An aspartate set among valines marks the helical face of the target, a KEOPS complex Pcc1-like subunit from Halobacteria. Beside that helix runs an exposed strand edge. The starting design, a 72-residue minibinder, lays its first helix along the target helix and pairs its first strand with that edge.

Target: MKRARVETTHDHAATIAAALRPDNTPSMSTDVSDDVVRTTIERETAGGLQSTVDDYVVNLTVAETVARTAREHDNHE

Starting design: MKEEEREEILEMMKKLFEKILPLARQLRKNNPALPFSLYVYDEDDTYEIELDKDGNLTLMLNGEIIAQAKIN

Every structure here is predicted, and every statement about binding is inferred from those predictions without any measurement. Each mutant is made from the running best, initially the starting design, and compared with it. Substituted residues are always the binder's, and the partners they contact are the target's.

## Mutant 1

Problem: Lys15 grazes target Gln50, Leu23 packs on Thr61, and Tyr41 pairs with and packs on Arg3. What does K15Y/L23M/Y41L do?

Solution: Predicted binding is unchanged, so the starting design stays. Tyr15 hydrogen-bonds to Asp54, Met23 shifts to Val57 and Leu60, and Leu41 keeps only the backbone bond. Gains and losses may cancel.

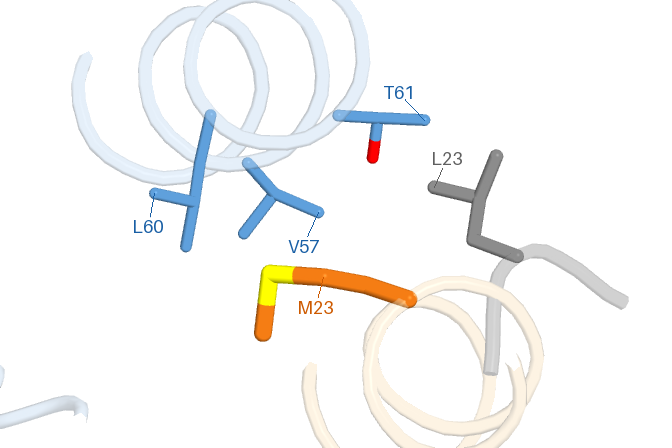
L23M near target Val57, Leu60 and Thr61, with the old side chain gray, the new one orange and target residues blue. In every panel, a dashed line is a polar contact in that particular model; the discussion ignores those that don't recur across predictions.

## Mutant 2

Problem: Lys19 forms a salt bridge with target Asp54, and Asn31 brushes Glu64. How does K19F/N31Q fare?

Solution: The pair is predicted to be tolerated, and is not kept. Phe19 packs on Asp54 and Val58, and Gln31 hydrogen-bonds to Glu64, perhaps offsetting the lost bridge.

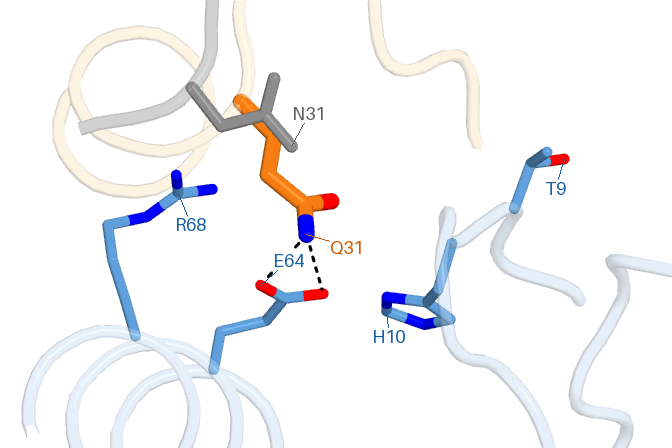
N31Q with target Thr9, His10, Glu64 and Arg68.

## Mutant 3

Problem: On the binder's strand, Pro35 rests on target Thr9 and Tyr41 on Arg3. What follows from P35I/Y41F?

Solution: Predicted binding is greatly improved, and this becomes the running best. Ile35 forms backbone hydrogen bonds with Thr9, while Phe41 stays paired with Arg3 and packs on Arg5. Proline has no amide hydrogen to donate, so replacing it plausibly extends the shared sheet, though neither substitution is tested alone.

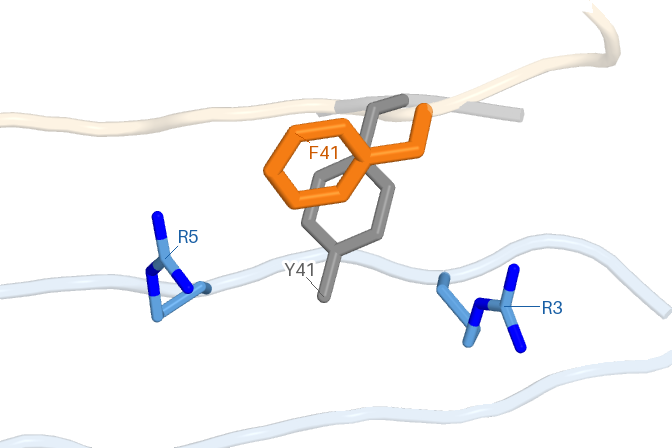
Y41F with target Arg3 and Arg5.

## Mutant 4

Problem: In the binder's helix, Met12 covers target Ala46, Leu49 and Gln50, and Leu16 touches Gln50 and Val53. What about M12A/L16F?

Solution: This mutant is expected to be a weaker binder and is dropped. Phe16 keeps the same partners, but Ala12 has no steady contact, and the binder's Glu8 and Ile9 lose theirs. The ring may lift this end of the helix away.

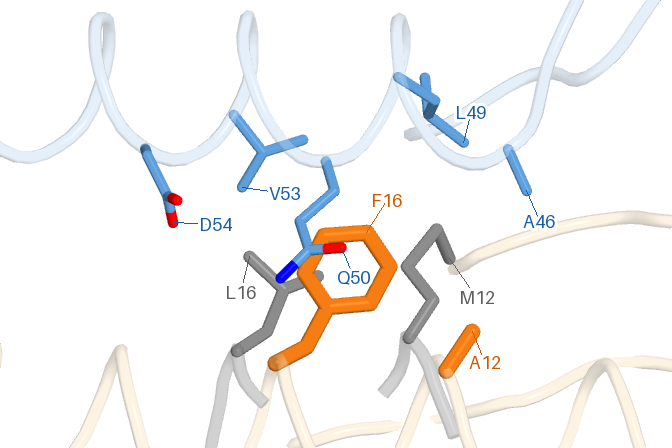
M12A/L16F with target Ala46, Leu49, Gln50, Val53 and Asp54.

## Mutant 5

Problem: Phe36 sits against target Val6, Thr8 and Val57, and Phe41 against Arg5. How does F36W/F41L compare?

Solution: Predicted binding is reduced, so the running best stands. Trp36 keeps those partners, while Leu41 loses the packing on Arg5. Leu41 was tolerated in mutant 1, which casts some suspicion on tryptophan's bulk.

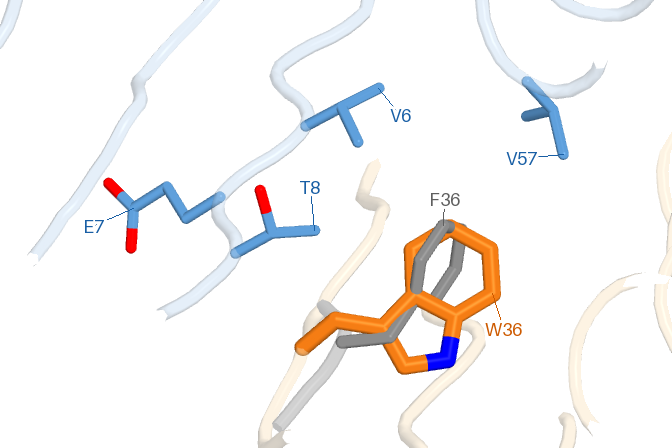
F36W with target Val6, Glu7, Thr8 and Val57.

## Mutant 6

Problem: Asn30 hydrogen-bonds to target Thr65 and packs on Arg68. Loop residue Leu34 skims Thr9, His10 and Glu64, and Ser37 pairs with Glu7. What does N30D/L34I/S37R bring?

Solution: Predicted binding is stronger, and all three substitutions join the running best. Asp30 keeps the hydrogen bond and adds a salt bridge to Arg68, Ile34 packs on Thr8, and Arg37 retains the backbone pairing. The new charge pair is a likely contributor, but its share is not isolated.

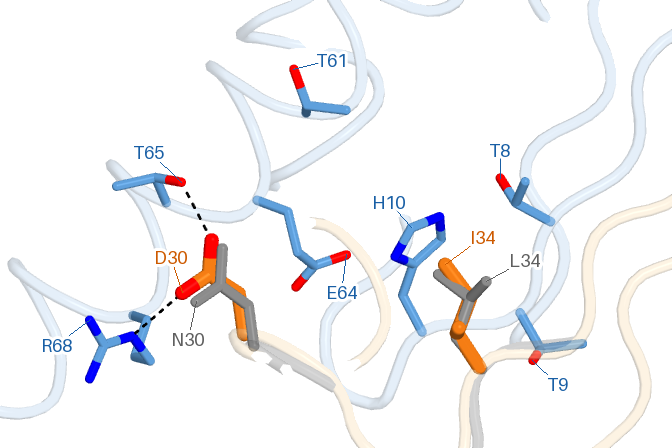
N30D/L34I with target Thr8, Thr9, His10, Thr61, Glu64, Thr65 and Arg68.

## Mutant 7

Problem: Lys19 bridges to target Asp54, Ile34 touches Thr8, and Phe36 contacts Val6, Thr8, Val57 and Leu60. What comes of K19R/I34Y/F36L?

Solution: The combination is predicted to be damaging and is discarded. Tyr34 gains hydrogen bonds to Asp11, but Arg19 hardly reaches Asp54 and Leu36 holds only Thr8. The new loop contacts apparently fail to repay a looser hold on the target helix.

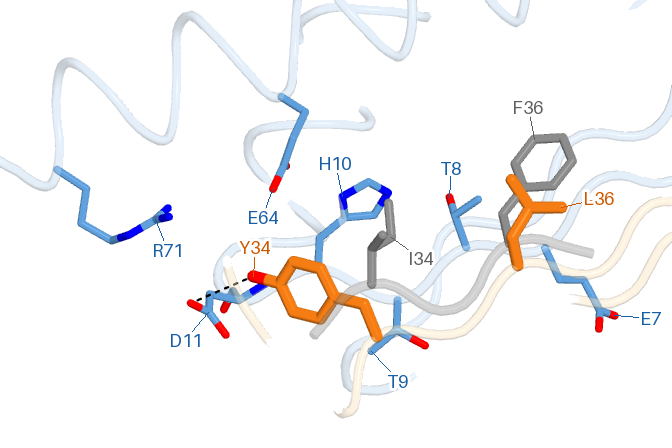
I34Y/F36L with target Glu7, Thr8, Thr9, His10, Asp11, Glu64 and Arg71.

## Mutant 8

Problem: Lys15 lies on target Gln50, and Lys19 bridges to Asp54. What is the effect of K15F/K19R?

Solution: Predicted binding holds level, and the running best remains. Phe15 packs on Gln50 and Arg19 keeps the salt bridge, so each seems to do its predecessor's job.

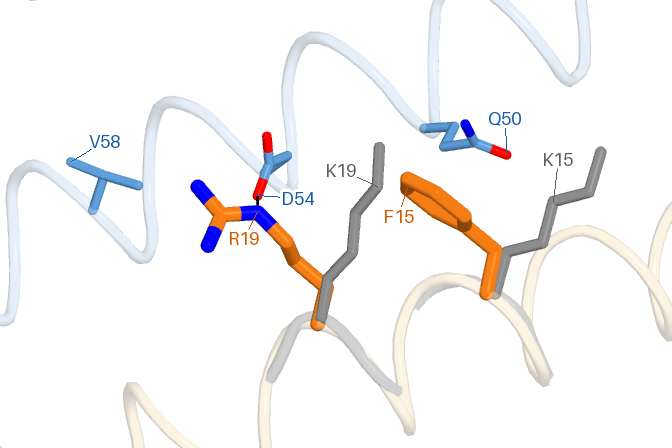
K15F/K19R with target Gln50, Asp54 and Val58.

## Mutant 9

Problem: Met12 covers target Ala46, Leu49 and Gln50, while Phe36 spans the target's strand and helix. How does M12F/F36H do?

Solution: Predicted binding is far weaker, and the mutant is rejected. Phe12 moves to Gln50 and Val53. His36 bonds to the Glu7 backbone and touches Thr8 but loses Val6, Val57 and Leu60. A polar ring probably suits that hydrophobic patch poorly, though Phe12 may share the blame.

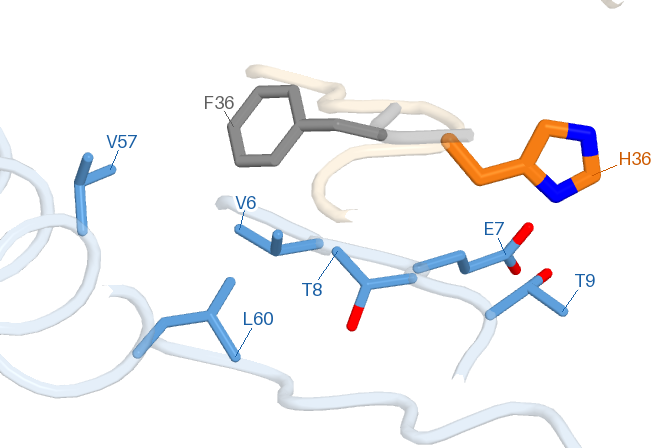
F36H with target Val6, Glu7, Thr8, Thr9, Val57 and Leu60.

## Mutant 10

Problem: Leu23 packs on target Val57, Val58 and Thr61, Ala24 has no steady partner, and Phe36 reaches from Val6 to Leu60. What does L23V/A24G/F36L do?

Solution: Predicted binding is essentially unchanged, and nothing is carried forward. Val23 loses Val58, Gly24 stays out of contact, Leu36 keeps only Thr8, and the Lys19 salt bridge disappears. The contacts do not explain why this costs so little.

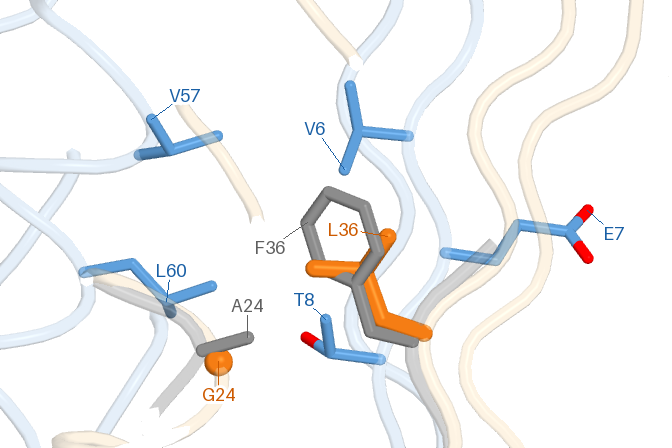
A24G/F36L with target Val6, Glu7, Thr8, Val57 and Leu60.

## Mutant 11

Problem: Met12 contacts target Ala46, Leu49 and Gln50, Lys19 bridges to Asp54, and the binder's Met60 lies outside the interface. What about M12A/K19R/M60S?

Solution: These are predicted to be tolerated but are not adopted. Ala12 touches Ala46 and Gln50, Arg19 keeps the bridge, and Ser60 makes no contact. With Leu16 retained, unlike in mutant 4, the helix seems able to settle close around alanine.

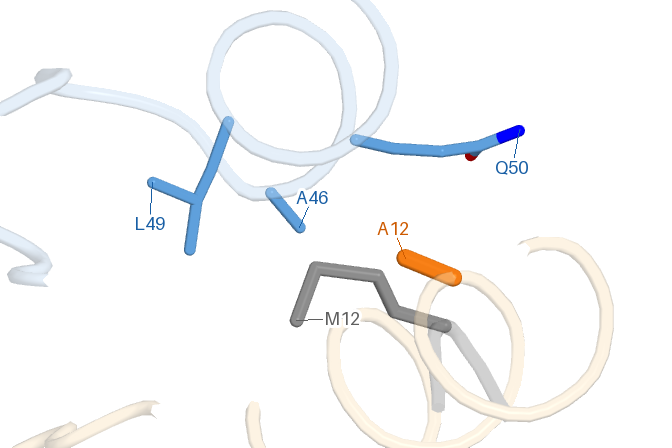
M12A with target Ala46, Leu49 and Gln50.

## Mutant 12

Problem: Ile9 packs on target Lys2, and Lys15 on Gln50. Where does I9M/K15F lead?

Solution: No change in binding is predicted, so the running best holds. Met9 and Phe15 keep the same partners, suggesting these peripheral contacts accept different shapes.

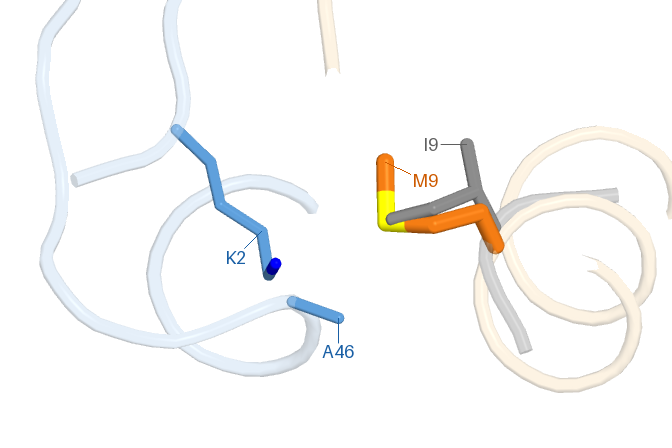
I9M with target Lys2 and Ala46.

## Mutant 13

Problem: Lys15 touches target Gln50, and Leu23 touches Val57, Val58 and Thr61. How does K15F/L23V compare?

Solution: Predicted binding is again unchanged, and the mutant is set aside. Phe15 stays on Gln50. Val23 gives up Val58, while the binder's Gln26 packs on Thr61, possibly compensating.

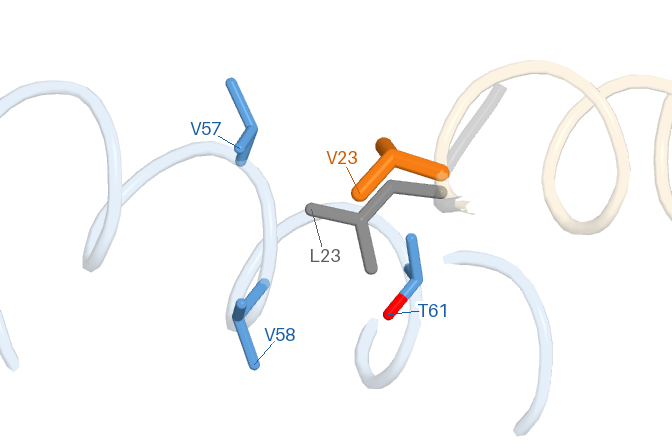
L23V with target Val57, Val58 and Thr61.

## Mutant 14

Problem: Leu16 packs on target Gln50 and Val53, and Phe41 on Arg5. What results from L16R/F41K?

Solution: A weaker binder is expected, and it is not kept. Arg16 gains a hydrogen bond to Gln50 and a salt bridge to Asp54 but leaves Val53. Lys41 keeps only its backbone bond, bringing positive charge near the target's arginines. The polar gains seem not to replace the lost packing.

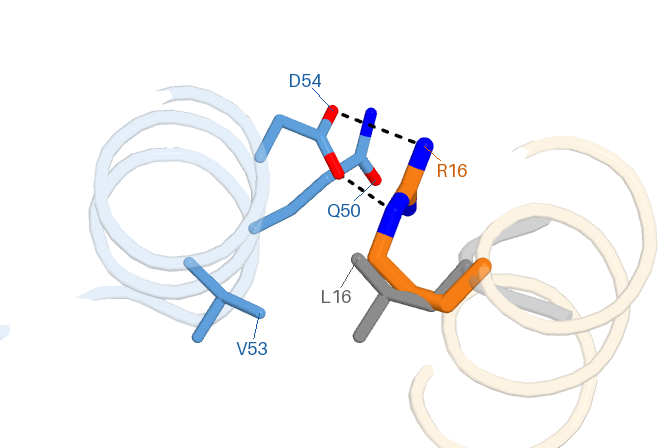
L16R with target Gln50, Val53 and Asp54.

## Mutant 15

Problem: Gln26 lightly touches target Thr61 and Thr65, and Phe36 contacts Val6, Thr8, Val57 and Leu60. What does Q26G/F36W do?

Solution: Predicted binding is sharply reduced, leaving the running best in place. Gly26 has no steady contact, Trp36 trades Val6 for Thr61, and Met12 loses Ala46 and Leu49. The larger ring may displace the binder's helix, which glycine could also destabilize.

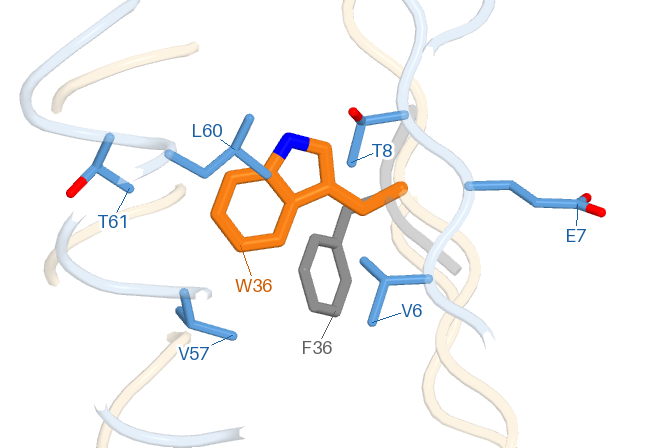
F36W with target Val6, Glu7, Thr8, Val57, Leu60 and Thr61.

## Mutant 16

Problem: Met12 covers target Ala46, Leu49 and Gln50, Lys19 bridges to Asp54, and loop residue Ala33 grazes Thr9. How does M12A/K19R/A33K fare?

Solution: Predicted binding stays about the same, as does the running best. Ala12 holds Ala46 and Gln50, Arg19 keeps the bridge, and Lys33 remains marginal. The binder's Ile9 moves onto Ala46, perhaps filling in for methionine.

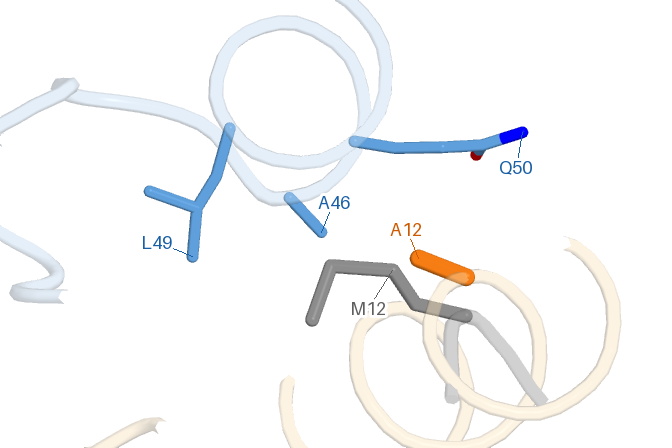
M12A with target Ala46, Leu49 and Gln50.

## Mutant 17

Problem: The binder's Lys2 has no steady partner, Met12 lies over target Ala46, Leu49 and Gln50, and Ala33 brushes Thr9. What about K2R/M12A/A33K?

Solution: This set is predicted to be tolerated, without being taken up. Arg2 and Lys33 add no firm contact, and Ala12 again keeps Ala46 and Gln50. Methionine therefore appears dispensable here.

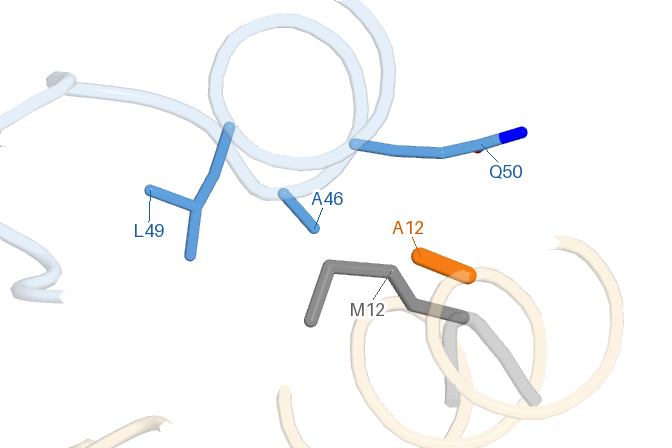
M12A beside target Ala46, Leu49 and Gln50.

## Mutant 18

Problem: Leu23 contacts target Val57, Val58 and Thr61, and Tyr39 pairs with and packs on Arg5. What follows from L23E/Y39R?

Solution: Predicted binding is no different, so neither is kept. Glu23 still packs on both valines and hydrogen-bonds to Thr61. Arg39 keeps the pairing and bridges to Glu7 but sits near the like-charged Arg5, and Lys19 loses its bridge. These effects may balance.

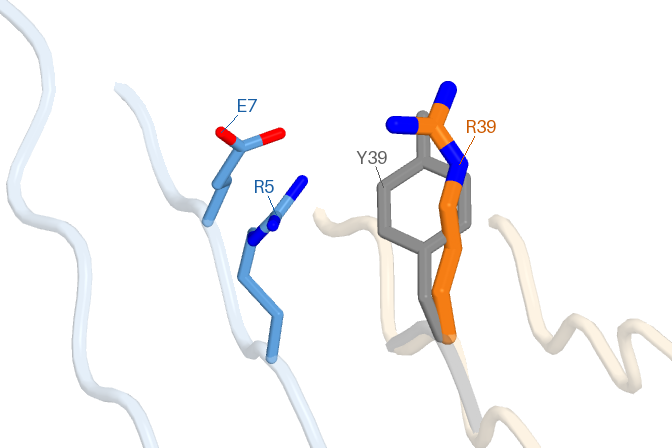
Y39R with target Arg5 and Glu7.

## Mutant 19

Problem: Met12 touches target Ala46, Leu49 and Gln50, Phe36 touches Val6, Thr8, Val57 and Leu60, and Leu38 touches Val53. What does M12L/F36E/L38M do?

Solution: It is expected to be a much weaker binder and is dropped. Leu12 loses Leu49, Met38 shifts to Val6, and Glu36 retains only Thr8. Leu36 lost the same partners in mutant 10 at little predicted cost, so a charge beside the hydrophobic patch is the likelier problem, although it is not isolated.

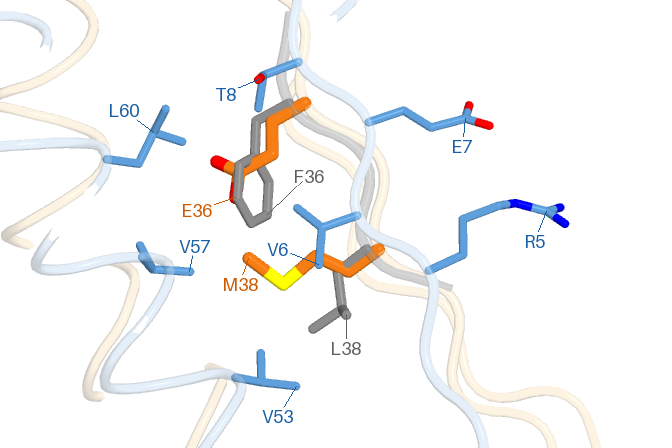
F36E/L38M with target Arg5, Val6, Glu7, Thr8, Val53, Val57 and Leu60.

## What the target wants

The overall best is mutant 6, carrying N30D/L34I/P35I/S37R/Y41F. Its interface is confidently modelled, and its predicted binding is far stronger than the starting design's.

Final design: MKEEEREEILEMMKKLFEKILPLARQLRKDNPAIIFRLYVFDEDDTYEIELDKDGNLTLMLNGEIIAQAKIN

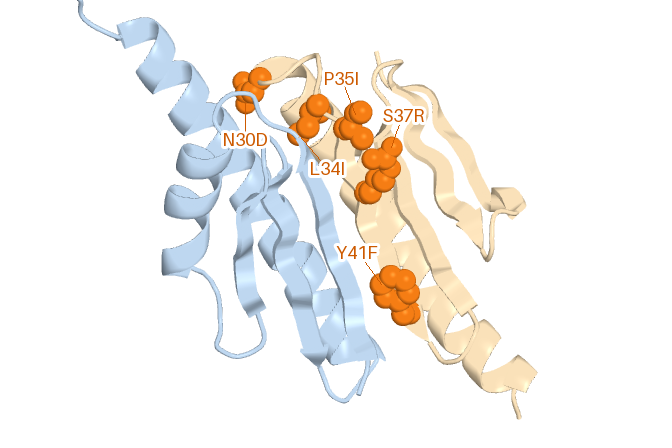
The final complex, with the target pale blue, the binder pale orange and side chains that differ from the start as orange spheres.

The predictions favor a binder strand that pairs through positions 35, 37, 39 and 41 with target Thr9, Glu7, Arg5 and Arg3. That calls for a free backbone amide at 35, as isoleucine provides, and phenylalanine at 41 suits packing on Arg5. Between the target's strand and helix, they favor Phe36 against Val6, Thr8, Val57 and Leu60, with Ile34 on Thr8 nearby.

Along the binder's helix, they favor Leu16 on target Val53 and an acidic residue at 30 facing Arg68. Lysine or arginine at 19 can bridge to Asp54, though that bridge appears optional. Positions 15 and 23 accept varied side chains, and 12 can shrink to alanine when Leu16 remains.

The substitutions to avoid are tryptophan, histidine or glutamate at 36 and phenylalanine or arginine at 16. Every mutant carrying one has weaker predicted binding, though each also carries other changes.